The starting design is a 93-residue minibinder that lays three helices against a lysophospholipase L1-like esterase from Aestuariispira. All structures and binding effects described here are computational predictions, with no experimental measurements behind them.

Target sequence: MAVTHICFLGASTTEGQGDETGLGWPGRLMDLTYPATEGGRPAAYNLGVRGQTTRMQAKRWEAECLERLPDYGKCALVASFGLNDVARVDGGPPRVPMRRTLETVRAVMEKAGSLGEVLWLGPAPVDESVMPIVSEAGYEFLFTHEAIGELNQNYIRLAAELDIPYLDLFTPLLGDAGYLAALKANDGLHPTGDGYQIVAERVAVWDAWRCLTG

Starting binder: MSEEDIDKMYKIEKKLREYLREKGYSESEIESASQIAIFLYLYAAGGLSKDKEAFLRIIKFLTDLYSKEHVKIVLEFLKENTDLDFSFEELVI

Structure prediction before any mutation:
Amino acid sequence: MAVTHICFLGASTTEGQGDETGLGWPGRLMDLTYPATEGGRPAAYNLGVRGQTTRMQAKRWEAECLERLPDYGKCALVASFGLNDVARVDGGPPRVPMRRTLETVRAVMEKAGSLGEVLWLGPAPVDESVMPIVSEAGYEFLFTHEAIGELNQNYIRLAAELDIPYLDLFTPLLGDAGYLAALKANDGLHPTGDGYQIVAERVAVWDAWRCLTG
Amino acid sequence: MSEEDIDKMYKIEKKLREYLREKGYSESEIESASQIAIFLYLYAAGGLSKDKEAFLRIIKFLTDLYSKEHVKIVLEFLKENTDLDFSFEELVI
């Protein structure tokens, strides 16, 4: 049975902040996978909310998905979260300590399988040369590749433990000149649309996505 | 940040959740308070709460994300239930 309904979970990079088209990588991924000349495009819901940690997402994901993922469909959840957890605000600790992040994500991912097939995307890198970034309200947010890399490695281990397909975006995007240029063209955290297209293209050729959508 | 600090933070968080349940707060409110408490505990355990101006900016950050009421409740709880230094009198919320 072909997939019928997909929820995309995450924060600002799932929401598509910085994408001039408003599509983000989820919208671009759907366009790549289901061109307008073909039928059978599933309902797709972008549930990204800017600035949220995994703790904030844990409060809303299930209710939001239950409203969108019917019992009669072949449903999927594509999750990408935790980048905001590792951010340090004004020189302080990470917004969420790693142990709490992993506990939170484990609980979400274990329950998510009851609503549909679960796919997991790792965090993308940032432009460290412009860190910390400063919000409009004046708060400094520091993201480092050391912290993001640690999150990625913990997610790889956890995904293997939970038998959930995981796509490591961090490692290949660190060496992707187009992605790095898209970060520099914006704020160093959120790429322009060119960067979101690169993410979408990597997801489109990922075996787990092709199996879900094929 | 040390594993000891994280272990102490979890113990305080558990105590906070119990306290708020006894006061009749909803599980959603308790979760918000827990998120505030984790951040503030670790911020103060790192000694950063001693810089009053920087600490007030962090309080403003938390009130922008959560409610002023919940930030205030957590600050009072941490002052009463930890040996961490929260030296301020004019917490404007």

Binder helix 1 faces the target's R99 and R100, meeting them with E3, D7, Y10 and E13. Helix 2 runs from the target's R55 and K59 to a proline-rich target loop containing G92, P93 and P97. Helix 3 reaches target residues M56, V89, D90, Y139 and F141. Mutations are always in the binder. Each mutant is built on and compared with the reference, the best design so far.

## Mutant 1: M1I/F39Y

M1, at the binder's N-terminus, rests on target P94, and F39 in helix 2 lies against target P93 and R95. With both mutations, predicted binding is greatly improved, and this mutant becomes the reference.

I1 makes no lasting contact in this model, while Y39 keeps the partners of the phenylalanine. The gains appear along helix 1, where binder I6 now meets target P97 and R99 and binder Y10 hydrogen-bonds to target E103. The helix may be better seated, but neither mutation can be credited alone.

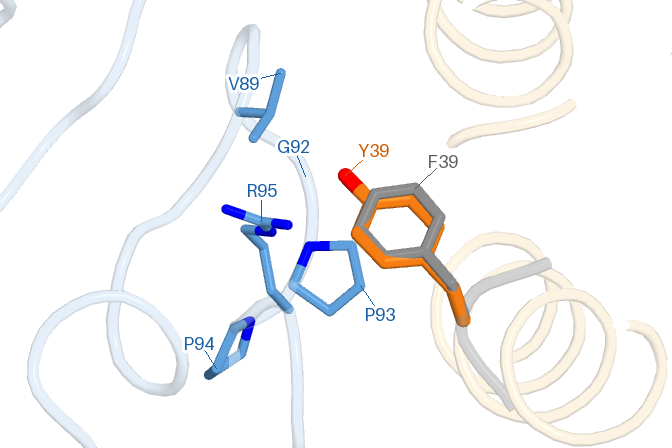
F39Y near target P93 and R95, with the old side chain in gray, the new one in orange and target residues in blue. Here and below, any dashes link polar atoms that lie close in one sampled model; only those that persist from model to model count as bonds in the text.

## Mutant 2: E13R/E31D/Y43F

E13 in helix 1 forms a salt bridge with target R100. In helix 2, E31 pairs with target R55 and leans on K59, while Y43 covers target G92 and P93. Predicted binding is sharply reduced.

The mutant cannot be placed reliably on the target, so its contacts are unknown. Putting arginine opposite arginine is a plausible cause, though the shorter acid at 31 or the missing hydroxyl at 43 could also contribute.

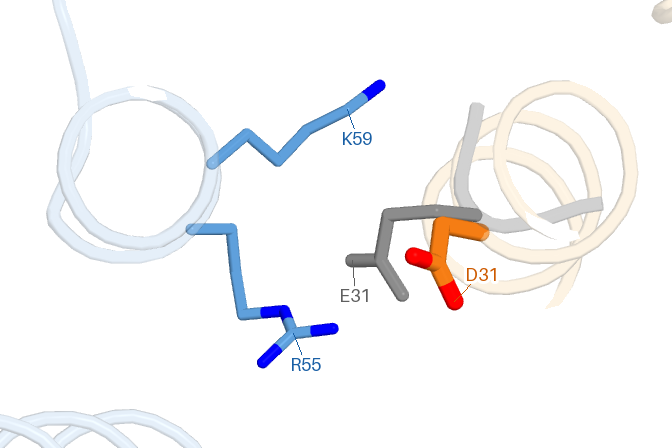
E31D beside target R55 and K59.

## Mutant 3: L42G

L42 in helix 2 sits against target P93 and P97. Replacing it with glycine reduces predicted binding.

G42 only grazes target P93, and binder I6 also loses target P97. Proline rings offer a nonpolar surface that leucine can cover and glycine cannot. Glycine may also loosen the helix.

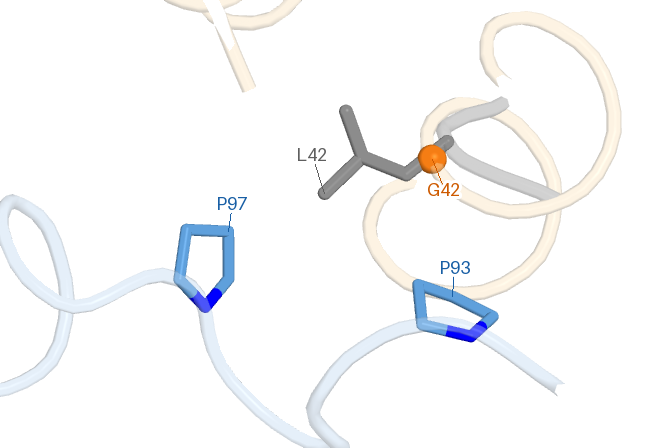
L42G beside target P93 and P97.

## Mutant 4: I6S

I6 in helix 1 contacts target P97 and R99. With serine here, predicted binding is reduced.

S6 just brushes target R99. The loss spreads along the helix: binder E3, M9 and Y10 give up their salt bridge to target R99, contact with P97 and packing against E103, respectively. A bulky nonpolar side chain at 6 probably steadies its neighbors.

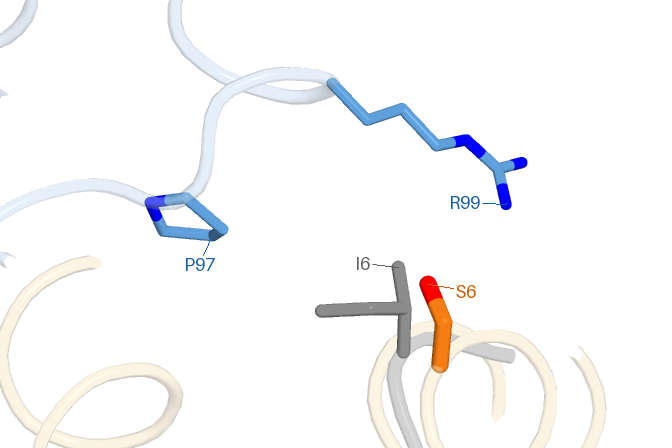
I6S near target P97 and R99.

## Mutant 5: S28R/Y39F/F86L

S28 in helix 2 lightly touches target K59, Y39 lies on target P93 and R95, and F86 is in a loop with no lasting target contact. Predicted binding is strongly reduced.

R28 brings a positive charge close to target K59, which suggests repulsion. F39 keeps the same packing partners, and L86 stays off the interface. Binder I6 and M9 both lose target P97, and I6 also loses R99. The three effects cannot be separated here.

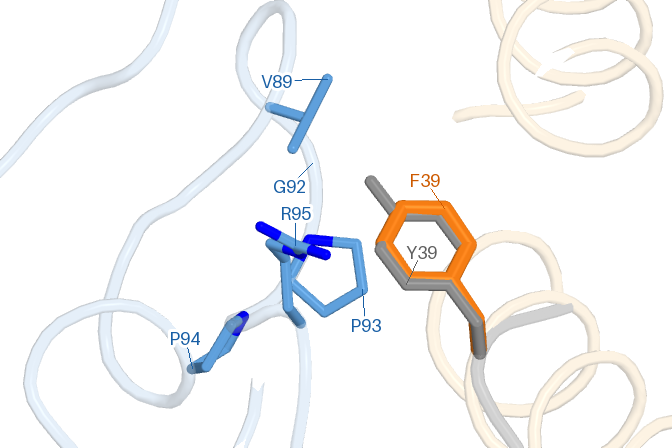
Y39F with target V89, P93 and R95.

## Mutant 6: Q35K

Q35, in the middle of helix 2, rests against target R55. This single mutation greatly reduces predicted binding.

No dependable binding arrangement emerges, so the explanation rests on chemistry. A neutral amide can lie beside arginine, whereas lysine would add positive charge to a patch that already holds target R55 and K59.

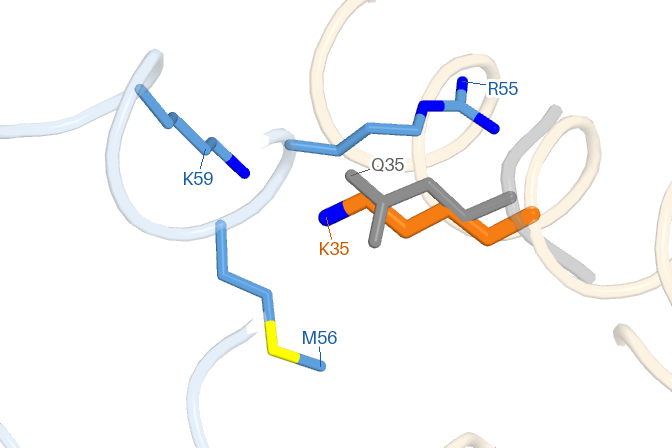
Q35K near target R55, M56 and K59.

## Mutant 7: Y10F/F61A

Y10 in helix 1 lies across target R99, R100 and E103 and hydrogen-bonds to E103. F61 in helix 3 nestles among target V89, Y139 and F141, with a backbone hydrogen bond to Y139. For the pair, predicted binding is much reduced.

F10 keeps both arginines but loses target E103, and A61 reaches only target Y139. Binder I6 and M9 leave target P97 and binder L65 leaves target M56, although binder Y39 gains a hydrogen bond to the target's V89 backbone. Losing the hydroxyl at 10, the ring at 61, or both could explain the result.

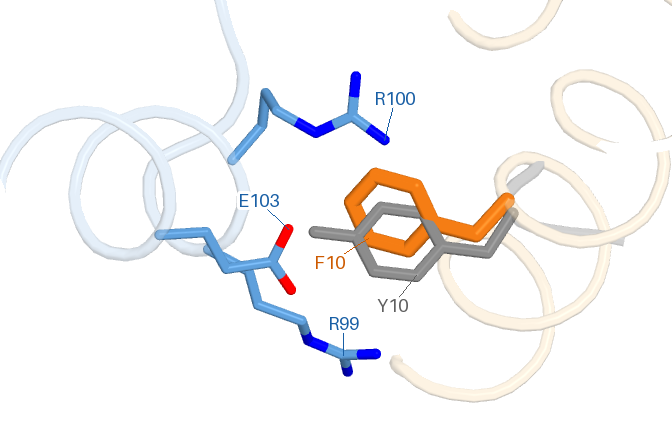
Y10F beside target R99, R100 and E103.

## Mutant 8: G46M

G46 in helix 2 has no persistent contact with the target. Methionine here improves predicted binding, and the mutation is carried into the new reference.

M46 settles on target G92 and P93, while binder L48 loses its contact with G92. The flexible, nonpolar side chain probably extends the cover that binder L42 and Y43 give this loop. Methionine also suits a helix better than glycine does.

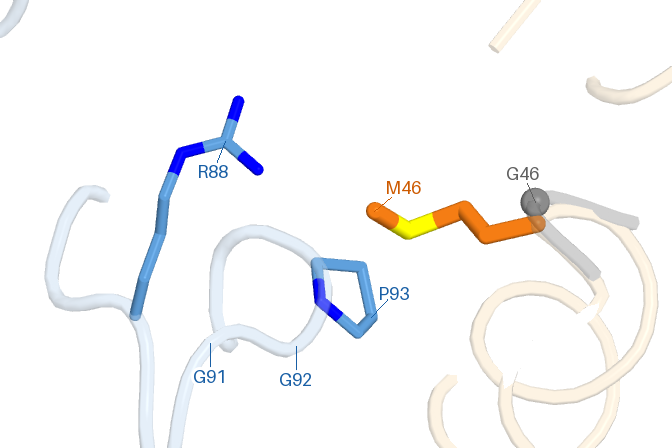
G46M near target G92 and P93.

## Mutant 9: S28T/F61I

In the current reference, S28 hydrogen-bonds to target K59 through both side chain and backbone. F61 still contacts target V89, Y139 and F141. Predicted binding is reduced by a wide margin.

T28 makes only glancing contact with target K59, and binder S32 loses its bond to that lysine. I61 touches target V89, D90 and Y139 but loses F141 and the backbone bond. Binder L65 leaves target M56, while binder Y10 gains a bond to the target's R100 backbone. A branched side chain may be a poor substitute for a flat ring, but the damage around K59 could matter as much.

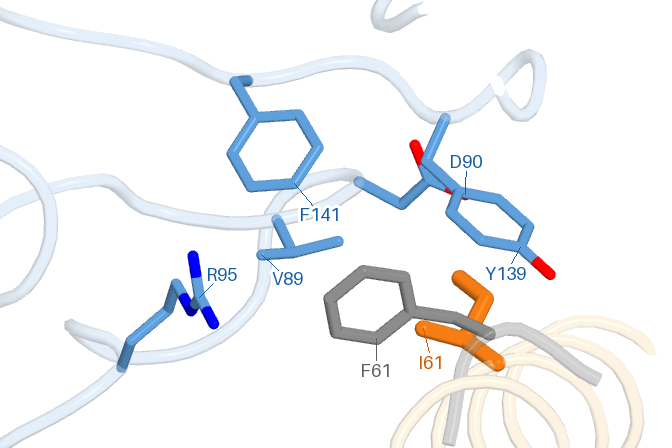
F61I among target V89, D90, Y139 and F141.

## Mutant 10: E13Q

E13 forms a salt bridge with target R100, and glutamine has a similar shape without the charge. Predicted binding is reduced.

Q13 scarcely reaches target R100. Binder Y10 stops packing against it too, and binder S28 loses its backbone bond to target K59. New contacts from binder S34 and I38 to R100 apparently do not compensate. The negative charge seems to be what counts, consistent with the mutant containing E13R.

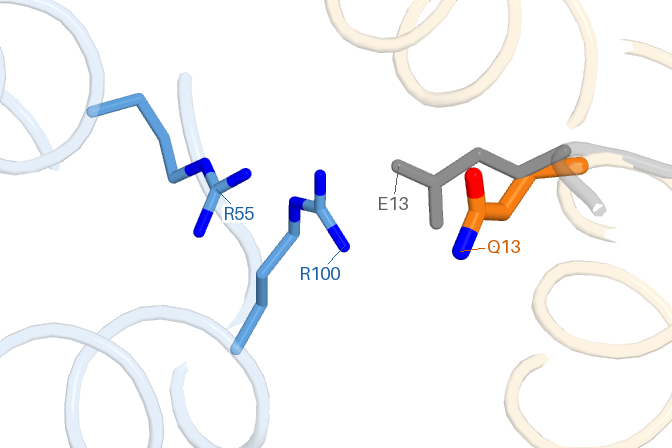
E13Q near target R55 and R100.

## Mutant 11: F61Y

F61 occupies the site formed by target V89, Y139 and F141. Adding a hydroxyl leaves predicted binding essentially unchanged, so the reference keeps phenylalanine.

Y61 preserves all those contacts and adds a hydrogen bond to target R95, while binder S28 loses its backbone bond to target K59. The site appears to accept either aromatic ring. An extra hydrogen bond need not help, perhaps because its partners must give up bonds to water.

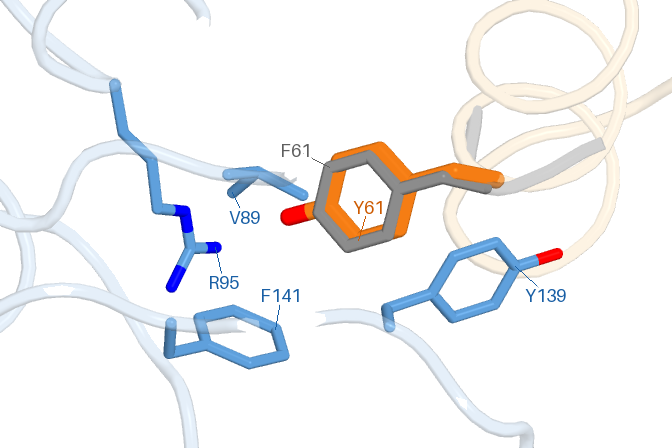
F61Y among target V89, R95, Y139 and F141.

## Mutant 12: S28R/Y39F

S28 hydrogen-bonds to target K59. Y39 lies on target P93 and R95 and, in this reference, bonds to the target's V89 backbone. Again, predicted binding is strongly reduced.

R28 presses against the like-charged target K59, and F39 keeps its packing but loses the hydrogen bond. Binder M9 and Y10 lose packing against target P97 and E103, respectively. The large loss seen in mutant 5 thus recurs without F86L, but the shares of positions 28 and 39 remain unresolved.

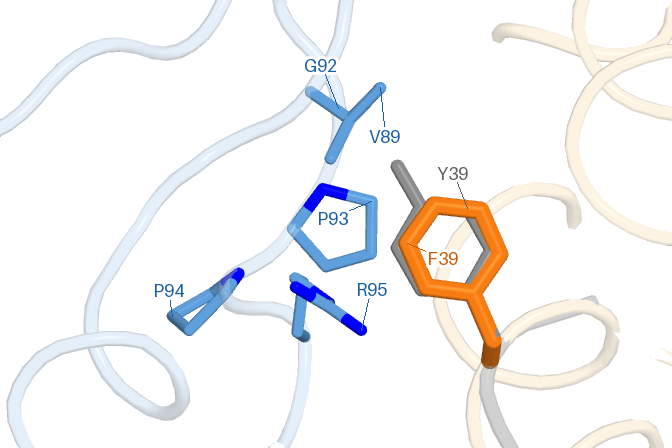
Y39F beside target V89, P93 and R95.

## Mutant 13: E3D

E3, near the start of helix 1, forms a salt bridge with target R99. With the shorter aspartate, predicted binding is about the same, and E3 stays.

D3 makes no stable target contact. This bridge appears dispensable, possibly because binder D7 also pairs with target R99.

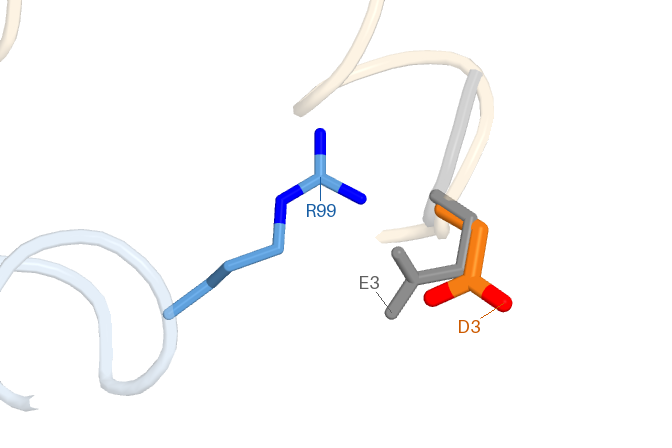
E3D near target R99.

## Mutant 14: I38E/R57K/D64T

I38 in helix 2 touches target P97. In helix 3, R57 pairs with target D90 and bonds to the target's G138 backbone, while D64 hydrogen-bonds to target Y139. Predicted binding is improved, and all three mutations enter the reference.

E38 forms salt bridges with both target R55 and R100. K57 keeps the arginine's interactions and adds packing and a backbone bond to target Y139, while T64 has no lasting contact. Binder S34 and Q35 gain hydrogen bonds to target R55, and binder Y10 gains one to the target's R100 backbone. An acid between two arginines is an attractive explanation, but no mutant isolates it.

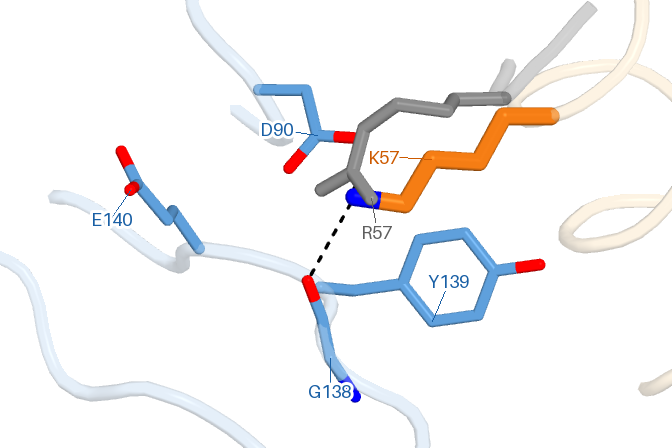
R57K near target D90, G138 and Y139.

## Mutant 15: E3R/I6K/S34T

E3 pairs with target R99, I6 rests on target P97 and R99, and S34 in helix 2 hydrogen-bonds to target R55. Together, these mutations reduce predicted binding.

T34 keeps its bond, but neither R3 nor K6 holds on to the target. Binder D7 loses its bridge to target R99, M9 its contact with P97, and Y10 its bond to the R100 backbone. Two added positive charges probably push helix 1 away from the arginines, and losing isoleucine may contribute, as it appears to in I6S.

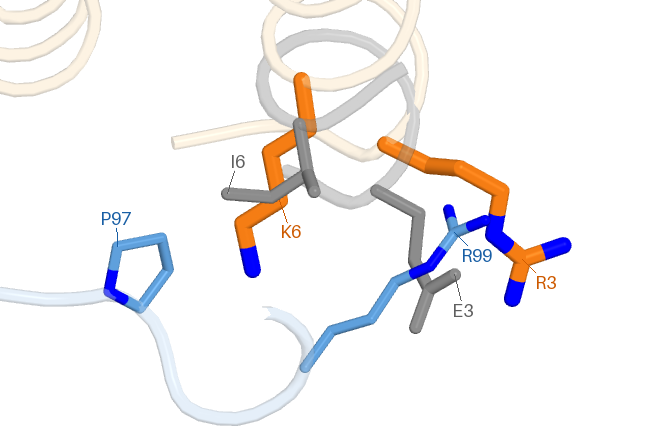
I6K and E3R near target P97 and R99.

## Mutant 16: R17Y/I58E/Y66H

R17 in helix 1 sits near the like-charged target R55. I58 in helix 3 skims target V89 and D90, and Y66, in the following loop, lies on target M56. Predicted binding is effectively unchanged, and the reference stands.

Y17 makes no steady contact, E58 sits against the like-charged target D90, and H66 only brushes target M56. Binder E38 and K57 gain packing, while Y10, S32 and K57 each lose a hydrogen bond. One repulsion may have been traded for another, or these positions may matter little.

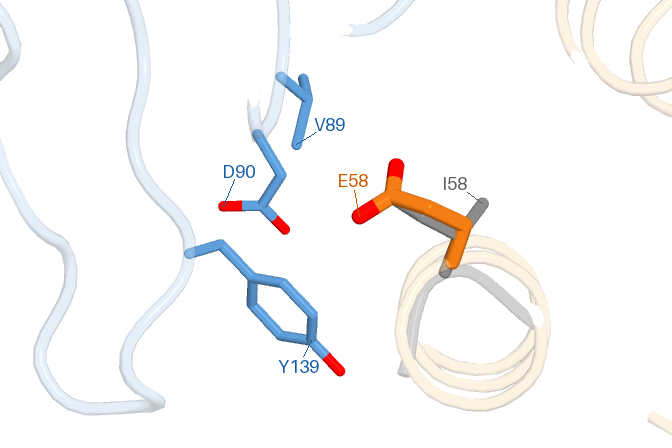
I58E near target V89, D90 and Y139.

## The resulting design

The best design is mutant 14, which carries M1I/I38E/F39Y/G46M/R57K/D64T. Its predicted binding is greatly improved over the start, and its interface is modelled with confidence.

Final binder: ISEEDIDKMYKIEKKLREYLREKGYSESEIESASQIAEYLYLYAAMGLSKDKEAFLKIIKFLTTLYSKEHVKIVLEFLKENTDLDFSFEELVI

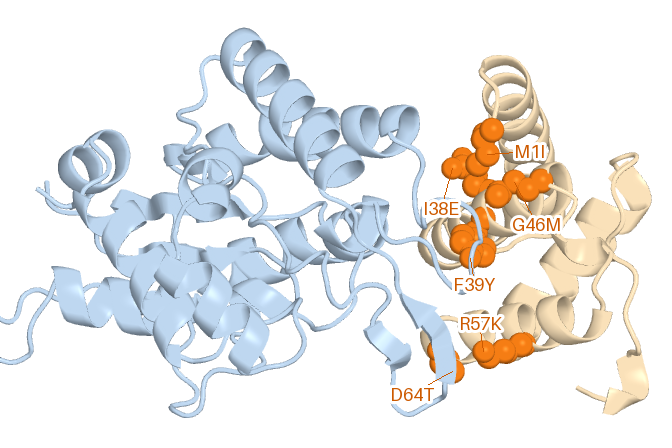
The whole final complex, with the target in pale blue, the binder in pale orange and side chains that differ from the start as orange spheres.

## What this target wants

Opposite target R55, K59, R99 and R100, the predictions favor acidic or neutral binder residues. The charge of E13 has the clearest support, and the best design also places D7, E31 and E38 here, with S28 and Q35 as neutral partners. Avoid lysine at 35. Mutants that add positive charge at 3, 6, 13 or 28 also have reduced predicted binding, although each carries other mutations.

Over target G92, P93 and P97, the predictions favor substantial nonpolar side chains: I6, L42 and M46, each supported by a single mutation. Avoid small residues at these positions. Tyrosines at 10 and 39 offer both packing and hydrogen bonding, though neither is tested alone.

Against target V89, Y139 and F141, the predictions favor an aromatic ring at binder position 61, either phenylalanine or tyrosine, while the mutants with alanine or isoleucine there fare poorly. Nearby, the best design keeps a positive charge at 57, where its partner is the acidic target D90.